Side chains on a nanobody against a Moraxella DUF6881 domain

The target is the DUF6881 domain-containing protein from Moraxella, which may be shown here as a single domain of the full protein.

Target sequence: MRYIKTEWLHDDDDEFPSLYYSSFDDKGDEVQRIEVFTSGKILYADHTNQEGIDETWLYNTTIDDVLGCDDDNDEFINTEISQSEFDKLWQNPNNPKFKP
Starting nanobody sequence: QVQLVESGGGLVQAGGSLRLSCAASGSITSINIWGWYRQAPGKQRELVAAINSEGDTRYADSVKGRFTISRDNAKNTVYLQMNSLKPGDTAVYYCNLKLIAGIYYYPYWGQGTQVTVSS

Co-folded model of the target and the binder:
């Protein structure tokens, strides 16, 4: 499992996320996704069913897709983070995907 | 920019059928997700069905077995076939298109089409 934080440097208020956090399995496939908006809205996704407008989706993204955005465009800043840092965000009572 | 235009809504008797269409104009990415959402008065907008570019589908439990989402990539169009309609299906139906670009997406929404199911 690898964990990437992606900052998207854009001028939009809340149409698009400003931060992404993703986990990737050993094949490089995205398993969990967190989208953070400037307003403080946070959306979550994993392989469970997508319900309602307050969830996001897994988009068949690979770790190479994410790291490639950094290479092609200076609007994105990627940082590899620890499992502990990712889990602090994922293991949130407000996350409908987190079932303790 | 992408514009979405819904059509096919209207008034129908319970047990009847309707087919919604939503066409996209403009450039769309090869990886994308179409969705149909609905909103009844005084309720939150809810996902009804979604289909990705590989043809995988998801449905709300309340519509499984009655509604079918499909897509025609040559026409940049998504469809919702709604069978065995019930009064509880009455809502404004919105199409949604998420254009995927690496880790992020661009969400687009239609203006909505009214579906009214009379008993």
């Amino acid at each position: 499992m690898r964990y990437i934080k992606t900052e998207w440097l854009h001028d939009d208020d809340d149409e698009f996320p400003s931060l992404y956090y993703s986990s990737f399995d050993d094949k490089g496939d995205e398993v969990q996704r967190i989208e953070v908006f400037t307003s403080g809205k946070i959306l979550y996704a994993d392989h469970t069913n997508q319900e309602g407008i307050d969830e996001t989706w897994l988009y068949n993204t690979t770790i190479d897709d994410v790291l490639g955005c950094d290479d092609d465009n200076d609007e994105f800043i990627n940082t590899e983070i620890s499992q502990s840092e990712f889990d602090k965000l994922w293991q949130n009572p407000n996350n409908p995907k987190f079932k303790p | 920019q992408v514009q979405l235009v819904e059509s096919g809504g209207g008034l129908v008797q319970a047990g009847g059928s309707l087919r919604l269409s939503c066409a996209a104009s403009g450039s769309i990415t090869s990886i994308n997700i179409w969705g149909w959402y609905r909103q009844a008065p005084g309720k939150q907008r809810e996902l009804v069905a979604a289909i990705n570019s590989e043809g995988d589908t998801r449905y709300a439990d309340s519509v499984k077995g009655r509604f079918t989402i499909s897509r025609d990539n040559a026409k940049n169009t998504v469809y919702l076939q709604m069978n065995s309609l019930k009064p509880g299906d009455t809502a404004v139906y919105y199409c949604n298109l998420k254009l995927i670009a690496g880790i992020y997406y661009y969400p687009y929404w239609g203006q909505g089409t009214q579906v009214t199911v009379s008993s």

Every structure here is a computed model, and every verdict on binding is inferred from such models; nothing has been measured.

The first candidate carries E54D, in CDR2 of the nanobody, counting residues sequentially along the chain shown. Its computed binding is essentially unchanged, so the starting nanobody remains the parent sequence. The model of the parent gives no reliable placement for Glu54, so there is no trustworthy "before". In the candidate, Asp54 only just reaches the target's Asn60. Glutamate and aspartate carry the same negative charge and differ by one carbon in length, which probably explains why so little changes.

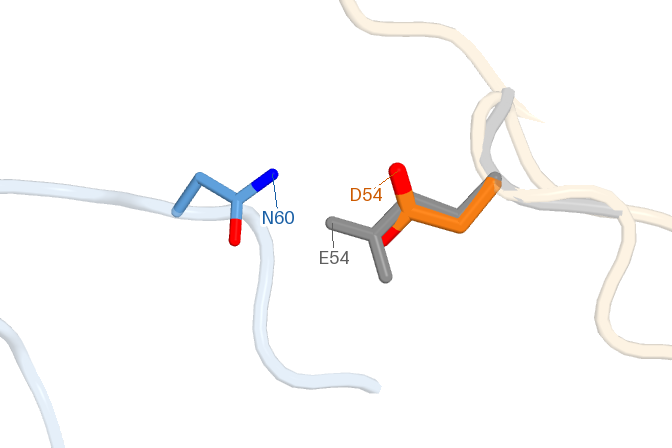
E54D in close-up, with the old side chain in gray, the new one in orange and the target's Asn60 in blue. Only one of the repeated predictions is pictured each time, with dashes for its possible hydrogen bonds; the text counts only contacts that most of the models share.

Next comes R58S, also in CDR2. This substitution is predicted to be deleterious, and the parent sequence stays as it was. Arginine is long and positively charged; serine is short and neutral, so it gives up both reach and charge. That loss may be what hurts, but neither model places residue 58 dependably against the target, so the contacts cannot confirm it.

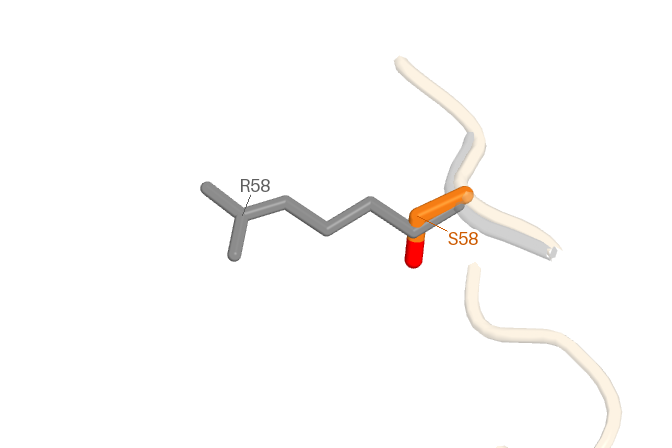
R58S in close-up, with no target residue close enough to be drawn.

The third candidate moves to CDR3 with Y105T. Here the modelled interface deteriorates, and the starting nanobody is kept. Tyrosine offers a broad aromatic ring with a hydroxyl at its tip, while threonine keeps a hydroxyl on a much smaller side chain. Losing the ring is a reasonable suspect. Still, the contacts on either side of the change are too uncertain to show which target residues would miss it.

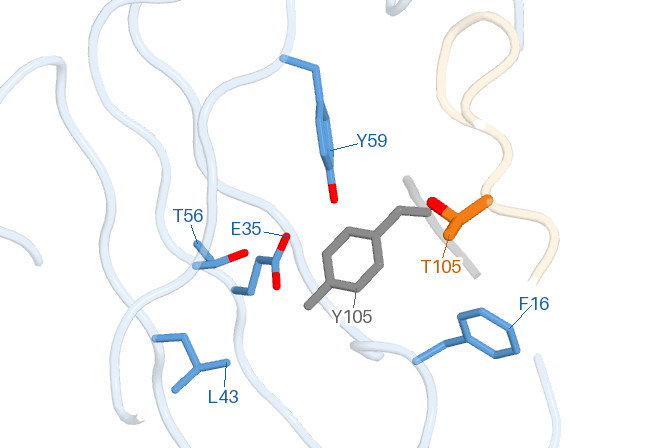
Y105T in close-up, with the target's Phe16, Glu35, Leu43, Thr56 and Tyr59.

Two positions further along CDR3, the substitution is P107T. Computed binding goes down, and the parent sequence does not change. Proline is compact and nonpolar; threonine is of similar size but brings a polar hydroxyl. If this spot favors a greasy surface, that polarity would be unwelcome, though the models give no dependable contacts with which to test the idea.

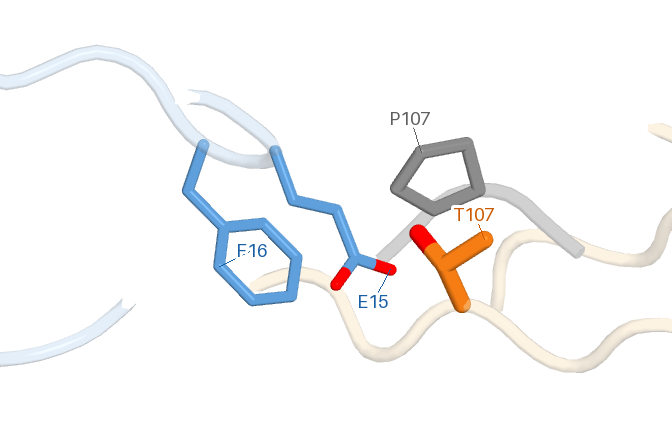
P107T in close-up, with the target's Glu15 and Phe16.

Back in CDR2, the next candidate has A50S. The modelled interaction gets weaker, so this one is also set aside. The change is tiny on paper: a single hydroxyl added to a very small side chain. No reliable target contact is seen for either alanine or serine here, and the contacts leave the result unexplained.

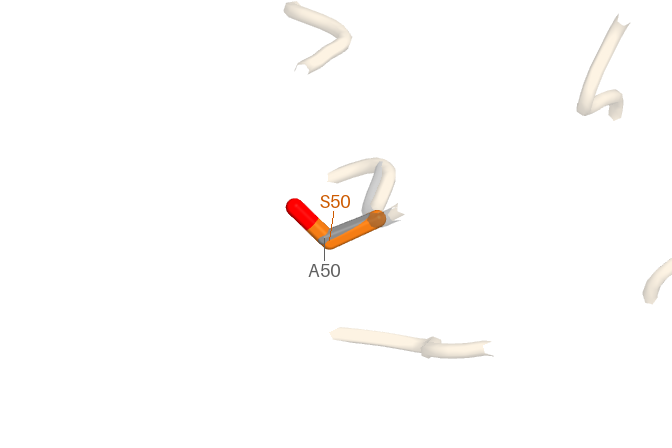
A50S in close-up, with no target residue close enough to be drawn.

The following candidate carries I31D, in CDR1. This substitution is predicted to be beneficial, and the candidate becomes the new parent sequence. The original Ile31 has no dependable placement. In the new model, the side chain of Asp31 hydrogen-bonds to the backbone of the target's Asn60 and rests against that same residue. Isoleucine's side chain is purely hydrocarbon and cannot form such a bond, so a gain in polarity probably accounts for the improvement.

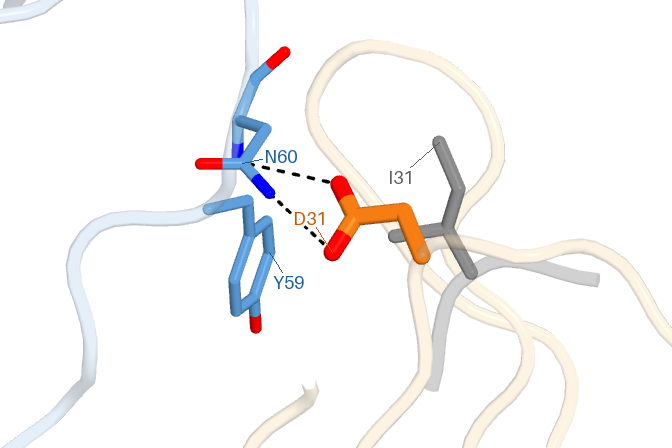
I31D in close-up, with the target's Tyr59 and Asn60.

With Asp31 in place, attention turns to I103P in CDR3. The modelled interface deteriorates sharply, and the Asp31 parent is retained. In that parent, the side chain of Ile103 nestles against the target's Thr6, Tyr20 and Val66, while its backbone hydrogen-bonds to Arg33. With proline, no contact can be assigned with confidence. Proline's ring restricts the backbone and replaces isoleucine's branched side chain, so both kinds of contact are plausibly disturbed.

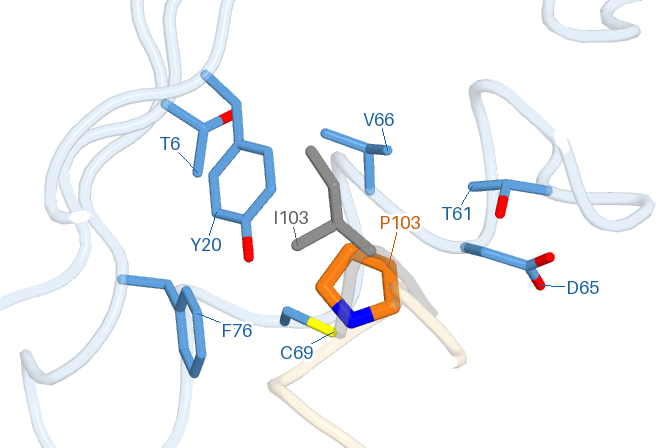
I103P in close-up, with target residues including Thr6, Tyr20, Val66 and Phe76.

Position 105 now returns, this time as Y105Q. Computed binding drops by a large margin, and the parent sequence is unchanged. The parent's Tyr105 lies against two aromatic residues of the target, Phe16 and Tyr59. Glutamine is polar and has no ring, so it is a poor substitute in aromatic company, and the model no longer places it reliably.

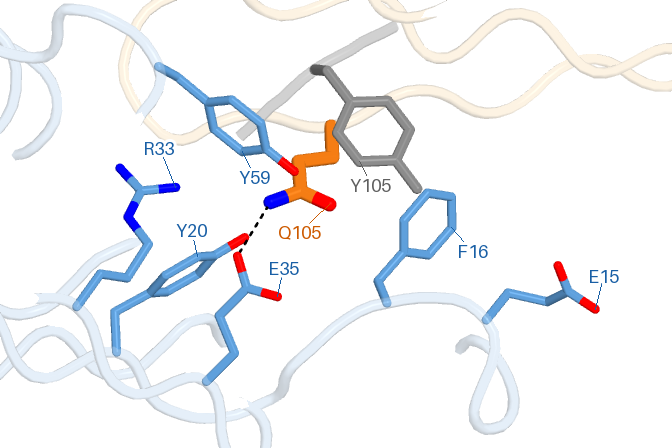
Y105Q in close-up, with target residues including Phe16, Glu35 and Tyr59.

In CDR2, the next substitution is Y59W. It is predicted to be deleterious, and the parent sequence holds. Tyr59 of the nanobody, not to be confused with the target's own Tyr59, has only marginal contact with the target's Glu51 and Ile53. Tryptophan is still aromatic but bulkier, and it may not fit as well. With so little contact to begin with and no dependable placement afterwards, that remains a tentative reading.

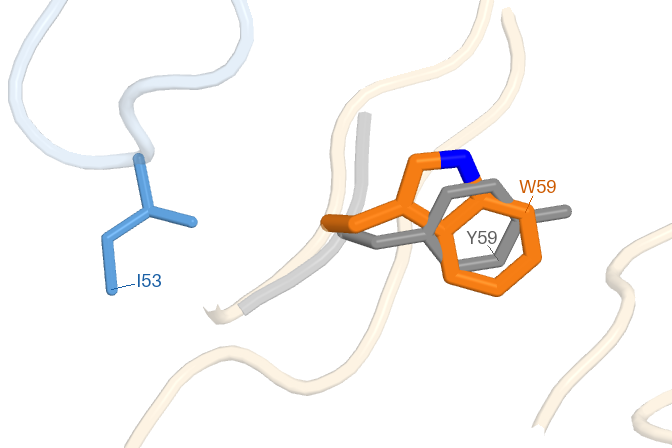
Y59W in close-up, with the target's Ile53.

Position 58 comes up again with R58K. The modelled interaction gets much weaker, and the parent keeps its arginine. There, the side chain of Arg58 hydrogen-bonds to the backbone of the target's Glu55 and Thr56 and lies against Trp57. Lysine preserves the positive charge but not the larger, flat guanidinium group, which can form more hydrogen bonds. Charge alone is apparently not enough in this setting, although the lysine model gives no firm contacts to compare.

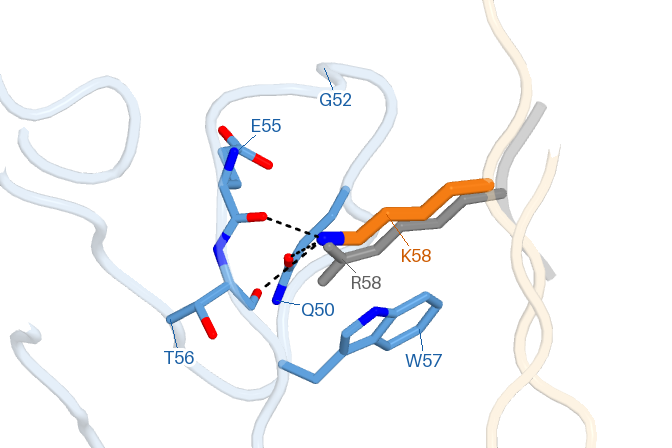
R58K in close-up, with the target's Gln50, Gly52, Glu55, Thr56 and Trp57.

Another version of position 105 follows, Y105H. Computed binding falls steeply, and the parent sequence stays put. Histidine does have an aromatic ring, but a smaller and more polar one than tyrosine's. The parent's contacts with the target's Phe16 and Tyr59 are not confidently recovered. An aromatic ring by itself therefore seems insufficient here; tyrosine's size probably matters too.

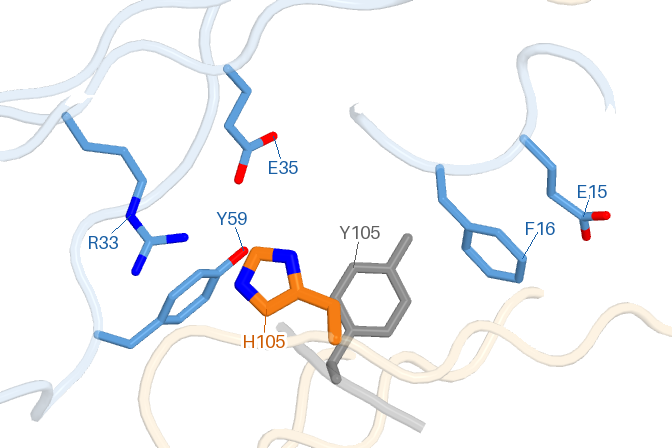
Y105H in close-up, with target residues including Phe16, Glu35 and Tyr59.

The next candidate has Y59F, the mildest possible trim of that CDR2 tyrosine. The modelled interface deteriorates, and the parent sequence is kept. The only thing removed is the hydroxyl. Phe59 still grazes the target's Glu51, but the slight contact with Ile53 is gone. Losing a polar group may contribute, yet contacts this faint do not really explain the result.

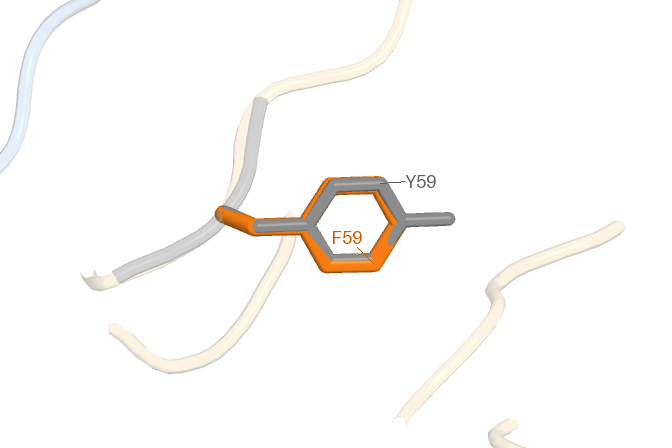
Y59F in close-up, with no target residue close enough to be drawn.

Now four substitutions arrive together: E54D and D56N in CDR2, and Y104R and Y105Q in CDR3. The modelled interaction gets stronger, and this candidate becomes the new parent sequence. The nanobody also shifts its position on the target. Tyr104 had rested on Trp8 and Phe76; Arg104 keeps Phe76 and forms salt bridges with the target's Asp71 and Glu75. Gln105 gives up the contacts with Phe16 and Tyr59 but hydrogen-bonds to Tyr20 and Glu35. In CDR2, Asp54 has no steady contact, and Asn56 touches Asn49 and Trp57 only lightly.

Elsewhere, Asp31 gains contact with Tyr59, Arg58 with Ile53 and Ile103 with Cys69, while the nanobody's Lys64 loses its salt bridge with Glu51 and Ile103 its backbone hydrogen bond to Arg33. A positive charge facing two acidic residues is a sensible partial explanation, but no single substitution can be given the credit. Y105Q is strongly unfavorable on its own in the previous parent, so its effect evidently depends on its surroundings.

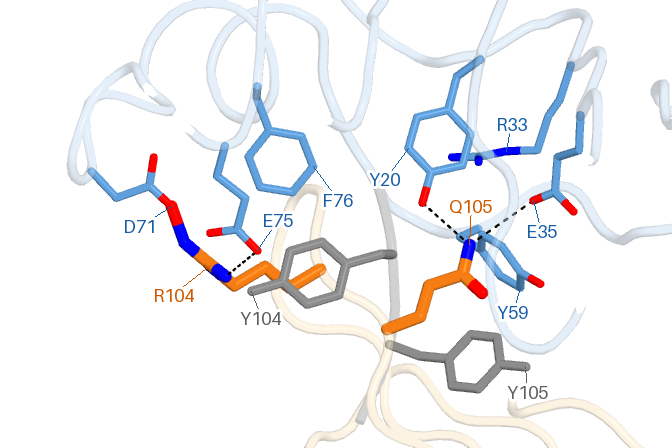
Y104R and Y105Q in close-up, with target residues including Tyr20, Glu35, Asp71, Glu75 and Phe76.

On this new parent, the next candidate carries P107L in CDR3. Computed binding goes up, and leucine is carried forward. Both Pro107 and Leu107 sit against the target's Glu15 and Phe16, so the partners stay the same. Leucine is a larger hydrophobic side chain, and probably covers Phe16 better. The backbone of nearby Ile103 also gains a hydrogen bond to Tyr20, which may share in the improvement.

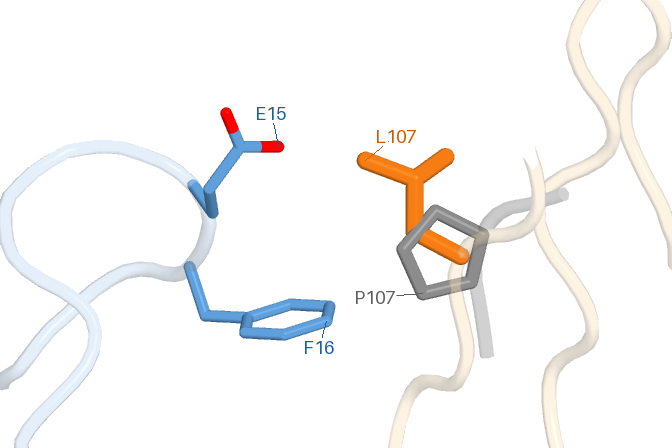
P107L in close-up, with the target's Glu15 and Phe16.

Another group of four follows: D31G in CDR1, R58S in CDR2, and Q105N and L107Y in CDR3. The candidate is predicted to be far weaker, and the parent sequence stands. Much is at stake in that parent. Asp31 bonds to the backbone of Asn60, Arg58 to the backbone of Glu55 and Thr56, Gln105 to Tyr20 and Glu35, and Leu107 covers Glu15 and Phe16. None of the replacements has a dependable placement. Glycine has no side chain to offer and serine is short and uncharged, so lost contacts are a likely cause, but the damage cannot be divided among the four.

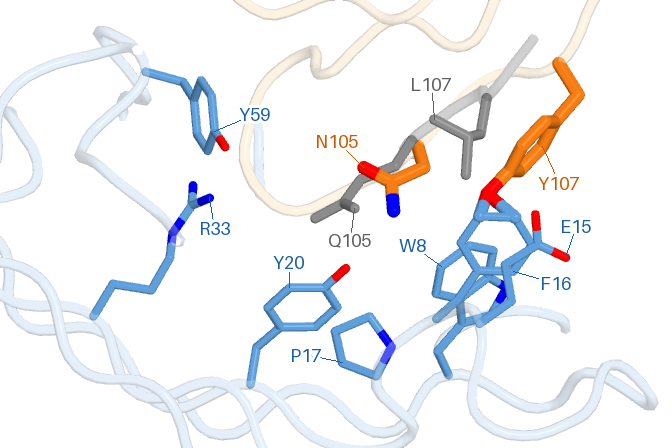
Q105N and L107Y in close-up, with target residues including Trp8, Glu15, Phe16 and Tyr20.

Then R58K appears once more, now on the current parent. This time the substitution is predicted to be neutral, and arginine stays in the parent sequence. Lys58 still hydrogen-bonds to the backbone of the target's Glu55 and Thr56, adds Gly52, and keeps its contact with Gln50 and Trp57. The nanobody's Ala50 also comes to rest on Trp57. In this shifted pose, a long, positively charged side chain seems to suffice, whether it ends in lysine's amine or arginine's guanidinium.

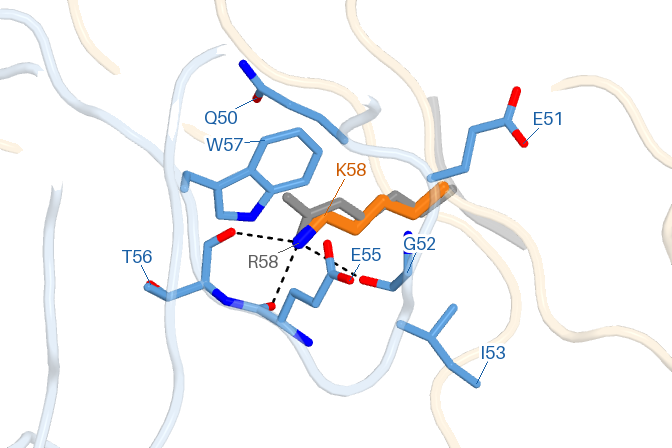
R58K in close-up, with target residues including Gln50, Gly52, Glu55, Thr56 and Trp57.

That leaves the parent from the P107L step as the best sequence overall. It carries I31D, E54D, D56N, Y104R, Y105Q and P107L, and it is predicted to be far better than the starting nanobody, with moderate confidence in its modelled interface.

Final nanobody sequence: QVQLVESGGGLVQAGGSLRLSCAASGSITSDNIWGWYRQAPGKQRELVAAINSDGNTRYADSVKGRFTISRDNAKNTVYLQMNSLKPGDTAVYYCNLKLIAGIRQYLYWGQGTQVTVSS

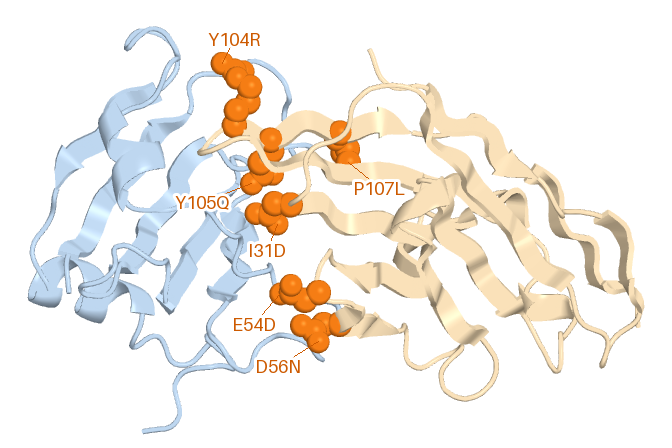
The whole final complex, with the target in pale blue, the nanobody in pale orange and the side chains that differ from the start as orange spheres.

So what does this target want from a binder? At position 31, the predictions favor a short acidic side chain that can bond to the backbone of Asn60. At 58, they favor a long, positively charged one reaching the backbone of Glu55 and Thr56 beside Trp57; arginine is the safer choice, since lysine holds up only in the later pose, and serine is best avoided. Position 103 favors isoleucine in a largely hydrophobic pocket around Val66, Cys69 and Phe76, and proline should be avoided.

Arginine at 104 suits the acidic patch at Asp71 and Glu75, though it was only tested in company. Position 105 depends on context: tyrosine in the earlier pose, glutamine in the later one, where it bonds to Tyr20 and Glu35. At 107, a hydrophobic leucine against Phe16 is favored over proline, while threonine looks unhelpful. Tyrosine at 59 and alanine at 50 are best left alone, even though the contacts do not say why.